The target was a DUF4265 domain-containing protein from Catellatospora, possibly a single domain of a longer chain. Its binding site combined an exposed strand edge with neighbouring helix and loop surfaces. All structures and binding outcomes described here were in silico predictions, not measurements.

Target sequence: MFELDEDPNRIALAYREEDGQVFREIVAARRLPGGLIELLSSPGLVMGCAEGDVIILEGMGFQVVRRGPNLCVQAYADPQFTDEVIDRFTAAFAGIGGRVDAPEHRQFVVVTVAADAGTGAVEAIMEELAAGVPGLEWQFGNAAH

The starting design was a 63-residue minibinder: MSEYLRRKIKVAKIPLKAAKEYQKKNGVSSDSELVVEDSNGKFGIIVPSINALEKYLKELKAQ

Predicted starting complex, target first:
């Protein structure tokens, strides 16, 4: 039985719904009065939000009611990222204050960076990283930035 | 194949690989819902079944 409702520091968000089946990602979050939820991390699979956003749940989805200050980069490798490549991400984003994280399985990397850094700076870093990582796919995780 | 579709296929593979590794270690059914998360709880996924993931990936690849 999945029991995230008893964990005040996490929430499950749908990233895919197909034929009544729901695929969810666990995201760090803080619950606020009025059914509001502040994201405390950026997701690797869920689209449309980033760390610092305030959301409400709607059905199996959510709506962002207040955009936070961050851009989120979602990056994917096959079969996985090595720790060496994750270290390269960390070094590359350090200069603009980006925080890099990855799950233990290493199949994705998430970067959270202040939106004030600008999408151009992020794109330049990602283009350089992609040149050195064959098969790297990436995107901004939050739309409308 | 479009870059959008290629990305959808990669994103679908992520939960499937993690779920199959969990299944190999723990012996869970391919038809049951499962939660796969990091040892520290920082990252995780909740999937309806391994079979649902495989079906979805197969359908994406057929496009």
């Amino acid at each position: 039985m999945f029991e995230l409702d008893e964990d005040p520091n996490r929430i499950a968000l749908a990233y895919r719904e197909e034929d009544g089946q729901v695929f969810r990602e666990i995201v760090a979050a803080r619950r606020l009065p009025g059914g509001l939820i502040e994201l405390l991390s950026s997701p690797g699979l869920v689209m449309g939000c980033a760390e610092g956003d305030v959301i409400i749940l709607e059905g199996m989805g959510f709506q962002v009611v207040r955009r936070g200050p961050n851009l989120c980069v979602q990056a994917y490798a096959d079969p996985q990222f090595t720790d060496e490549v994750i270290d390269r991400f960390t070094a590359a984003f350090a200069g603009i204050g980006g925080r890099v994280d990855a799950p233990e399985h290493r199949q994705f990397v998430v970067v959270t960076v202040a939106a004030d850094a600008g999408t151009g700076a992020v794109e330049a870093i990602m283009e350089e990283l992609a040149a050195g990582v064959p098969g790297l796919e990436w995107q901004f995780g939050n739309a409308a930035h | 194949m479009s870059e959008y579709l290629r990305r959808k296929i990669k994103v679908a593979k992520i939960p499937l690989k993690a779920a199959k590794e969990y299944q190999k270690k723990n012996g869970v059914s391919s038809d049951s819902e499962l939660v796969v998360e990091d040892s520290n709880g920082k990252f995780g996924i909740i999937v309806p079944s391994i079979n649902a993931l495989e079906k979805y990936l197969k359908e994406l690849k057929a496009q």

The binder's first helix lay against target Y15, Y76, Q107 and E137, while its second strand paired with the backbone of target R24 and I26. Each step made replacements in the binder and was compared with the parent sequence, the best design up to that point.

The first step introduced K8R/V11A into the first helix, and computationally the variant bound comparably to the parent sequence. K8 had sat near the like-charged target R16, whereas arginine found no stable partner. V11 had packed against target Y76, and the smaller alanine only grazed target L45. Neither replacement was kept.

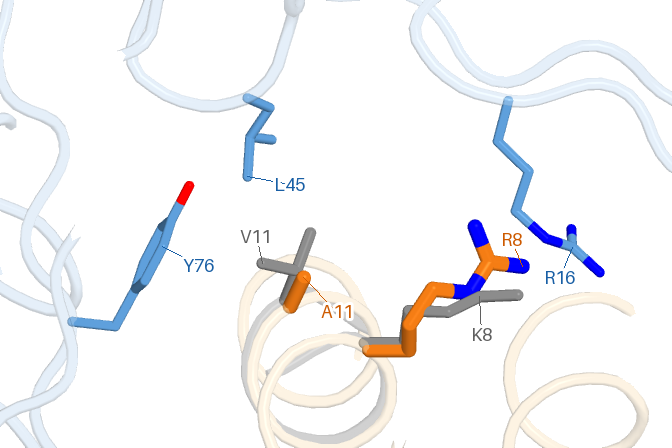
V11A and K8R near target R16, L45 and Y76, with old side chains in gray, new ones in orange and target residues in blue. Each close-up shows one of several predicted models, with close polar atoms joined by dashes; some don't hold up in repeat predictions, and the text doesn't count them.

K8W/P48M was a probable severe impairment. The model could no longer place the binder reliably, so no new contacts could be read. P48, in the loop after the second strand, had rested on target Q21, V22 and F23. Either larger side chain may have been difficult to accommodate.

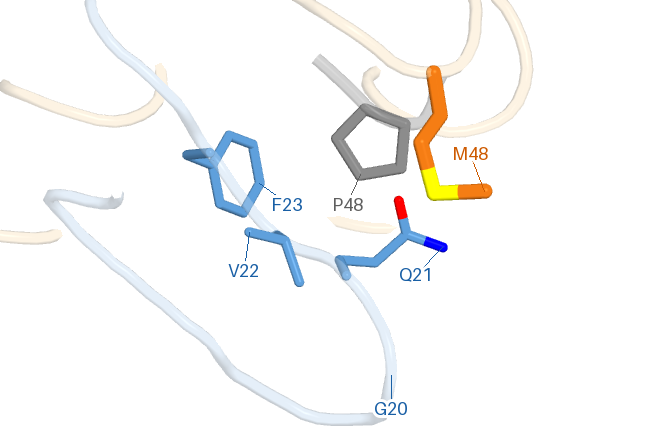
P48M beside target G20, Q21, V22 and F23.

The K10I/P48D/A52D variant was judged far worse in predicted binding, and its position on the target was likewise uncertain. Isoleucine could not reproduce the hydrogen bond from K10 to the target G135 backbone. P48 and the second-helix residue A52 had both been near target F23, where two carboxylates might have been costly to desolvate.

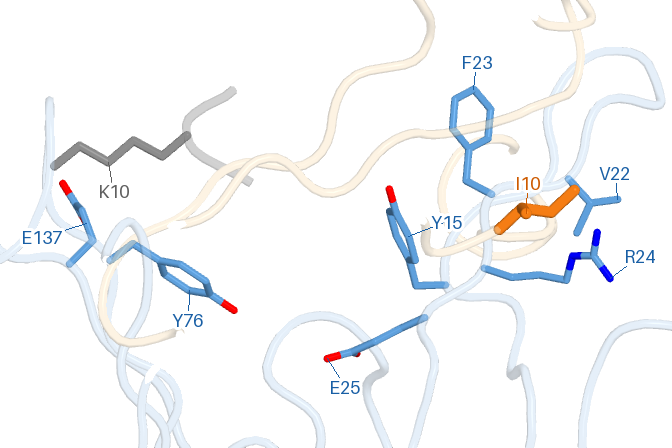
K10I, with the variant laid onto the earlier pose, among target Y15, V22, F23, R24, E25, Y76 and E137.

With K8R alone, predicted binding was essentially unchanged. Arginine, like the lysine before it, lay close to target R16, so the exchange preserved the same pairing of positive charges. The starting design remained the parent sequence.

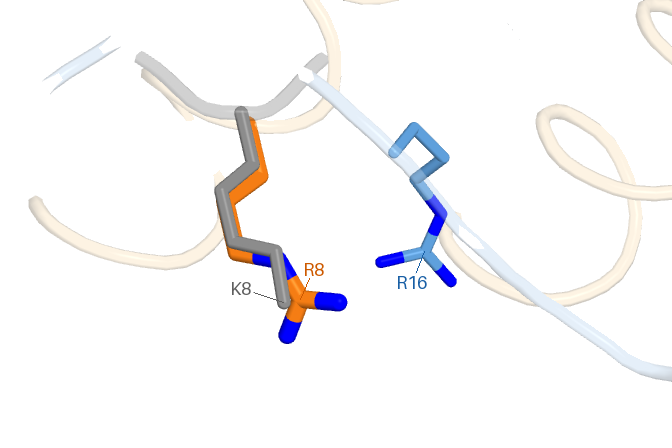
K8R next to target R16.

In the model, the binder carrying I46Y/V47Y bound far less favorably than the parent sequence. Both positions lay in the second strand. Y46 kept the backbone pairing and packing with target R24 but lost the isoleucine's contacts with target F2 and I26, while Y47 lost the valine's contact with target F23. The two bulky rings apparently fitted this strand edge less well than the compact aliphatic pair.

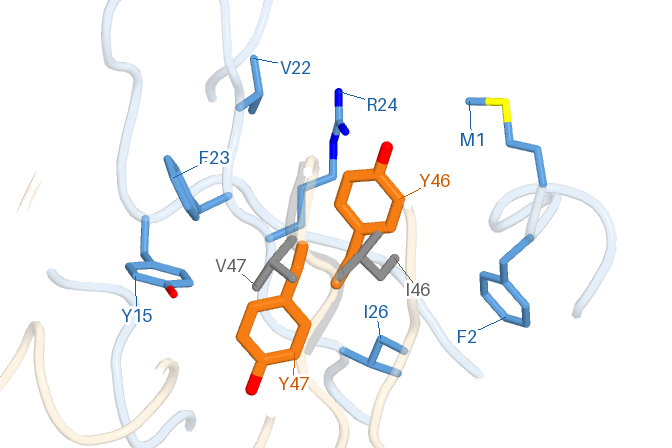
I46Y and V47Y with target M1, F2, Y15, V22, F23, R24 and I26.

K42I/G44E probably made little difference to binding and was not retained. In the loop before the second strand, I42 exchanged the lysine's salt bridge to target D101 for packing on target A28. E44 preserved the backbone bond to target I26 and formed a salt bridge with target R10, which binder E37 gave up. Gains and losses seem to have balanced.

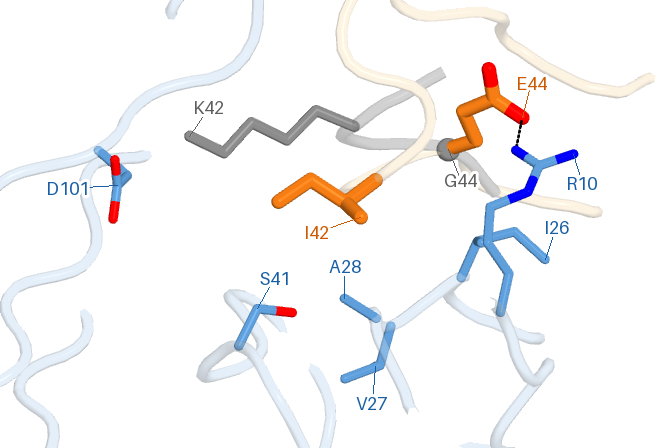
G44E and K42I with target R10, I26, V27, A28, S41 and D101.

The K8R/V11A/P48Q variant was predicted to bind better and became the parent sequence. R8 now formed salt bridges with target E18 and D19, and the A11 backbone hydrogen-bonded to target Y15 in place of the valine's packing on Y76. Binder A12 and I14 gained packing on target F23 and L45, respectively. Because K8R/V11A had been neutral, P48Q made the difference in this combination. Yet Q48 only brushed target Q21, suggesting that it acted indirectly, perhaps by letting the helix settle differently.

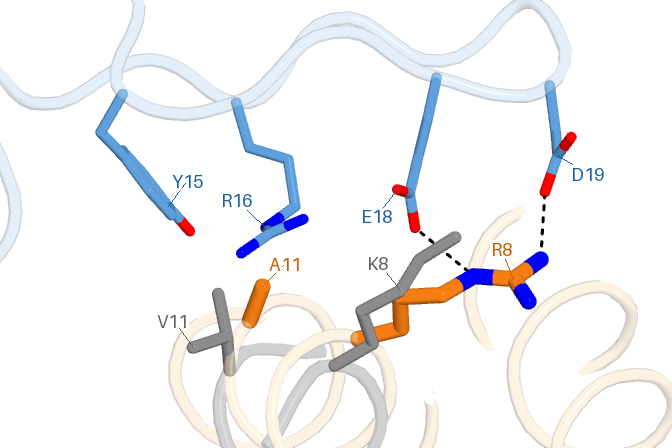
K8R and V11A, with the old binder laid onto the new pose, near target Y15, R16, E18 and D19.

Modelled binding improved with K20R/L34I, and both replacements were carried forward. Neither position, in the first helix and first strand respectively, touched the target consistently before or after, so direct contacts did not explain the gain. Elsewhere, binder Y4 and R7 gained hydrogen bonds to target R16 and Q139, and binder P15 packed on target F23. The links from binder A11, K13 and K17 to target Y15, D78 and Q80 disappeared, consistent with a small adjustment of the helix.

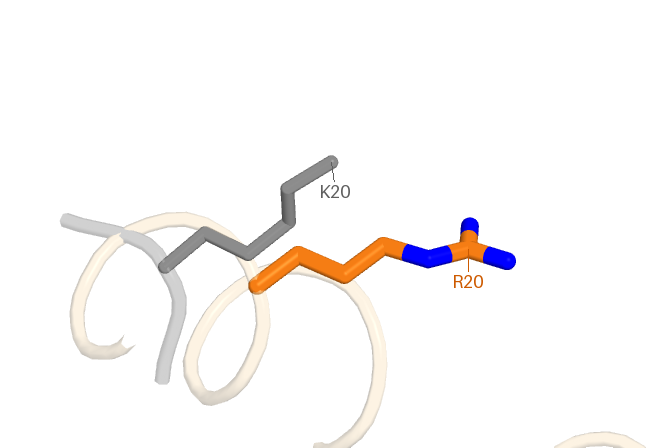
K20R, with no target residue close enough to be drawn.

Computationally, Y4W/I46S/L53E bound much less favorably than the parent sequence, with no dependable placement on the target. Y4 had packed against and hydrogen-bonded to target R16, I46 had packed on target I26, and L53 in the second helix had covered target V22 and F23. Serine and glutamate were plausibly poor partners for those nonpolar surfaces, although the three effects could not be separated.

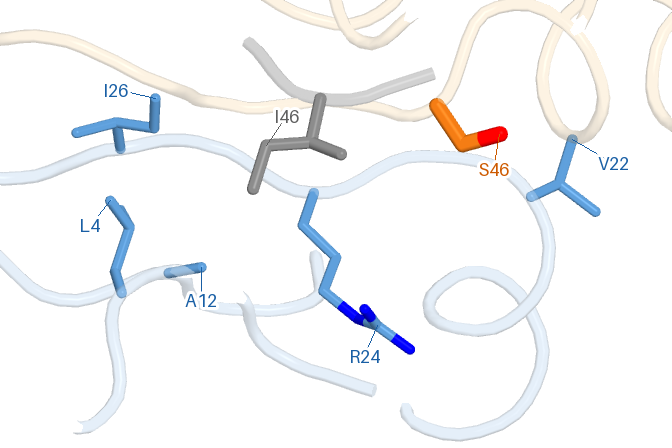
I46S, with the variant laid onto the earlier pose, near target L4, A12, V22, R24 and I26.

E33S was a probable impairment. This loop glutamate had bridged to target R24 in the starting design, but in the parent sequence it had no persistent partner, and neither did serine. Binder Y4, R7 and R8 lost their bonds to target R16, Q139 and D19, so any effect appeared to be indirect.

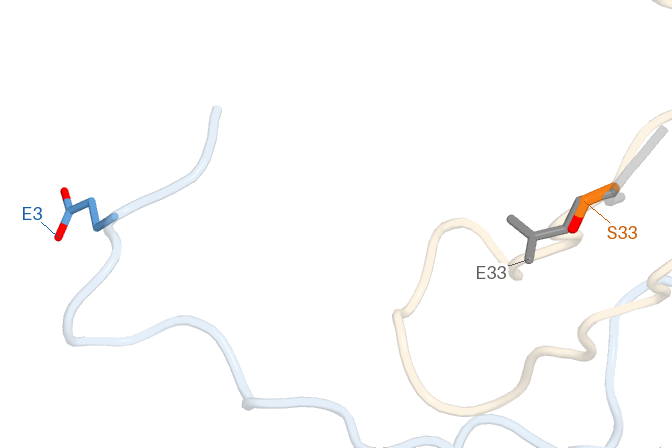
E33S near target E3.

Predicted binding of the R8K/I14E/S39E variant was judged far worse. K8 kept the salt bridge to target D19 but lost the one to E18. I14 had packed among target L45, Y76, Q107 and F108, whereas glutamate made only marginal contact with Q107. In the loop between the strands, E39 kept a backbone bond to target E104 but replaced the serine's other hydrogen bond with a like charge. Lost nonpolar packing and added repulsion may both have contributed.

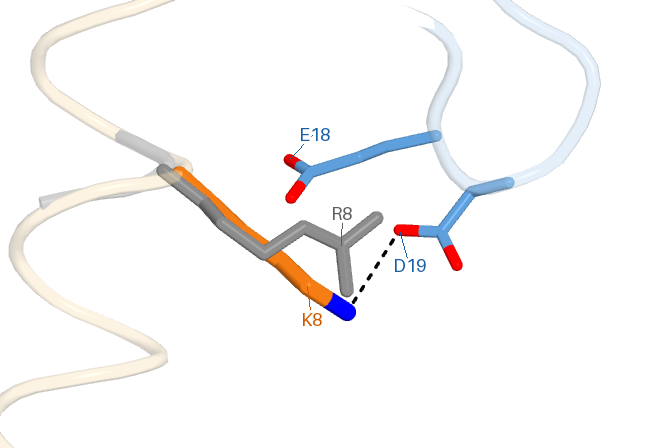
R8K, with the old binder laid onto the new pose, beside target E18 and D19.

E37K left predicted binding about the same and was not adopted. The glutamate had formed a salt bridge with target R10, while lysine reached target E6 and packed on target I26. With both charges available nearby, this position in the first strand could apparently accept either sign.

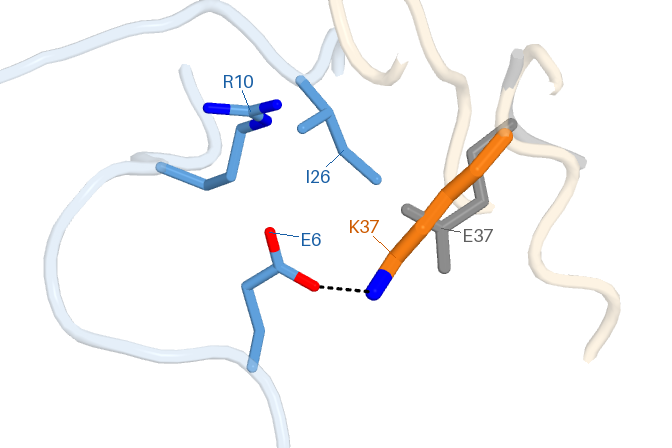
E37K with target E6, R10 and I26.

The binder carrying I45L was computed to bind less favorably than the parent sequence. In the second strand, isoleucine had only lightly touched target R24 and I26, whereas leucine packed on target E25. Binder Y4 and R7 again lost their hydrogen bonds to the target. The β-branched isoleucine may have supported the strand better, but the local contacts offered no clear explanation.

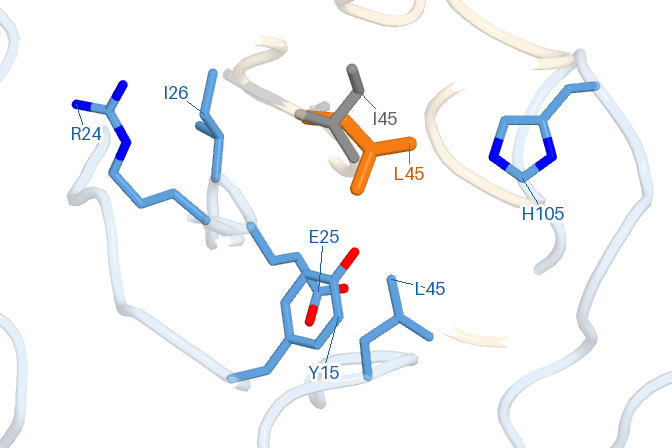
I45L with target Y15, R24, E25, I26, L45 and H105.

A12D/P15Q, in the first helix, was a probable large impairment. Both original residues had packed on target F23. D12 instead formed a salt bridge with target R16, both new residues hydrogen-bonded to target Y15, and Q15 also bonded to the target R24 backbone. These polar interactions apparently did not repay the cost of desolvation and the loss of the helix's packing on F23.

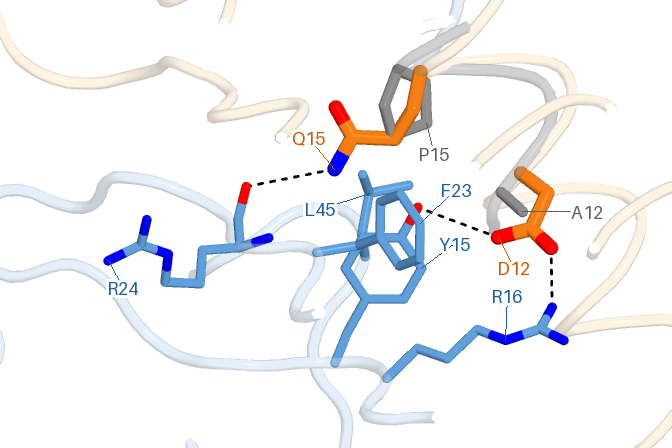
P15Q and A12D with target Y15, R16, F23, R24 and L45.

The E33R variant was judged worse in modelled binding. Arginine made no lasting target contact, just as glutamate had not, but binder Y4 lost its hydrogen bond to target R16 and binder Q48 lost its backbone pairing with target V22. Since serine had also fared poorly here, the negative charge may have mattered indirectly, though the contacts did not show how.

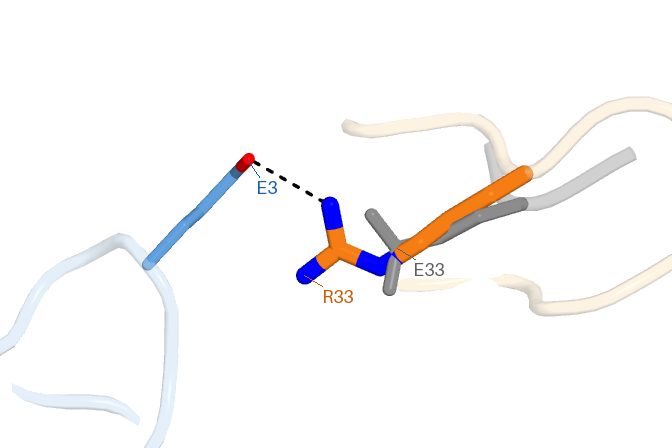
E33R near target E3.

With P15A, predicted binding improved, and the replacement was kept. Proline had packed on target F23 and L45. Alanine retained the F23 contact, while binder A11 gained packing on both residues. Binder Y4 gained contact with target M47 and lost its hydrogen bond to R16, which was therefore dispensable. Alanine probably suited the helix better than proline while keeping this face small and nonpolar, unlike the glutamine tried earlier.

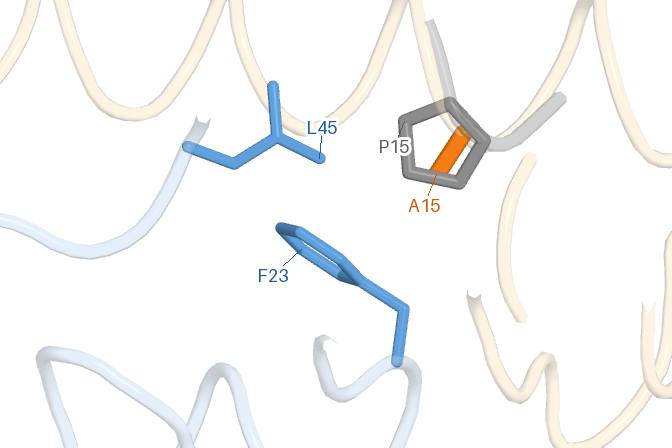
P15A beside target F23 and L45.

This was the best design overall, carrying K8R/V11A/P15A/K20R/L34I/P48Q. It had a confidently modelled interface and was predicted to bind far better than the starting design.

Final sequence: MSEYLRRRIKAAKIALKAAREYQKKNGVSSDSEIVVEDSNGKFGIIVQSINALEKYLKELKAQ

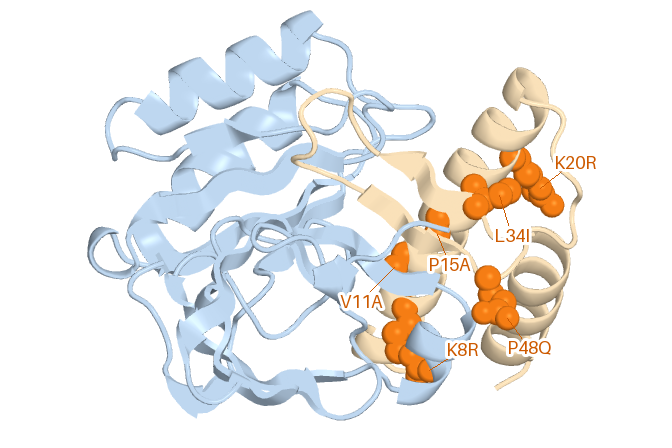
The final complex, with the target in pale blue, the binder in pale orange and side chains that differ from the start as orange spheres.

Taken together, the predictions favored a binder that covered target F23 and L45 with small nonpolar side chains, here A11, A12 and A15, flanked by the larger aliphatic I14 and L53. They also favored backbone pairing along the target strand edge, from binder G44, I46 and Q48 to target I26, R24 and V22, with isoleucine at binder positions 45 and 46. Binder F43 supplied aromatic packing on target P103 and F108. Around this core, binder R8 met target E18 and D19, binder R6 and K10 met target E137, and binder S39 hydrogen-bonded to target E104.

Binder position 37 tolerated either charge, whereas position 33 did best as glutamate despite lacking a direct partner. The predictions disfavored variants with acidic residues at binder positions 12, 14, 39, 48, 52 or 53, or with paired tyrosines at 46 and 47, although these replacements were tested only in combination. Additional polar contacts were not expected to compensate for disturbing the nonpolar packing around target F23.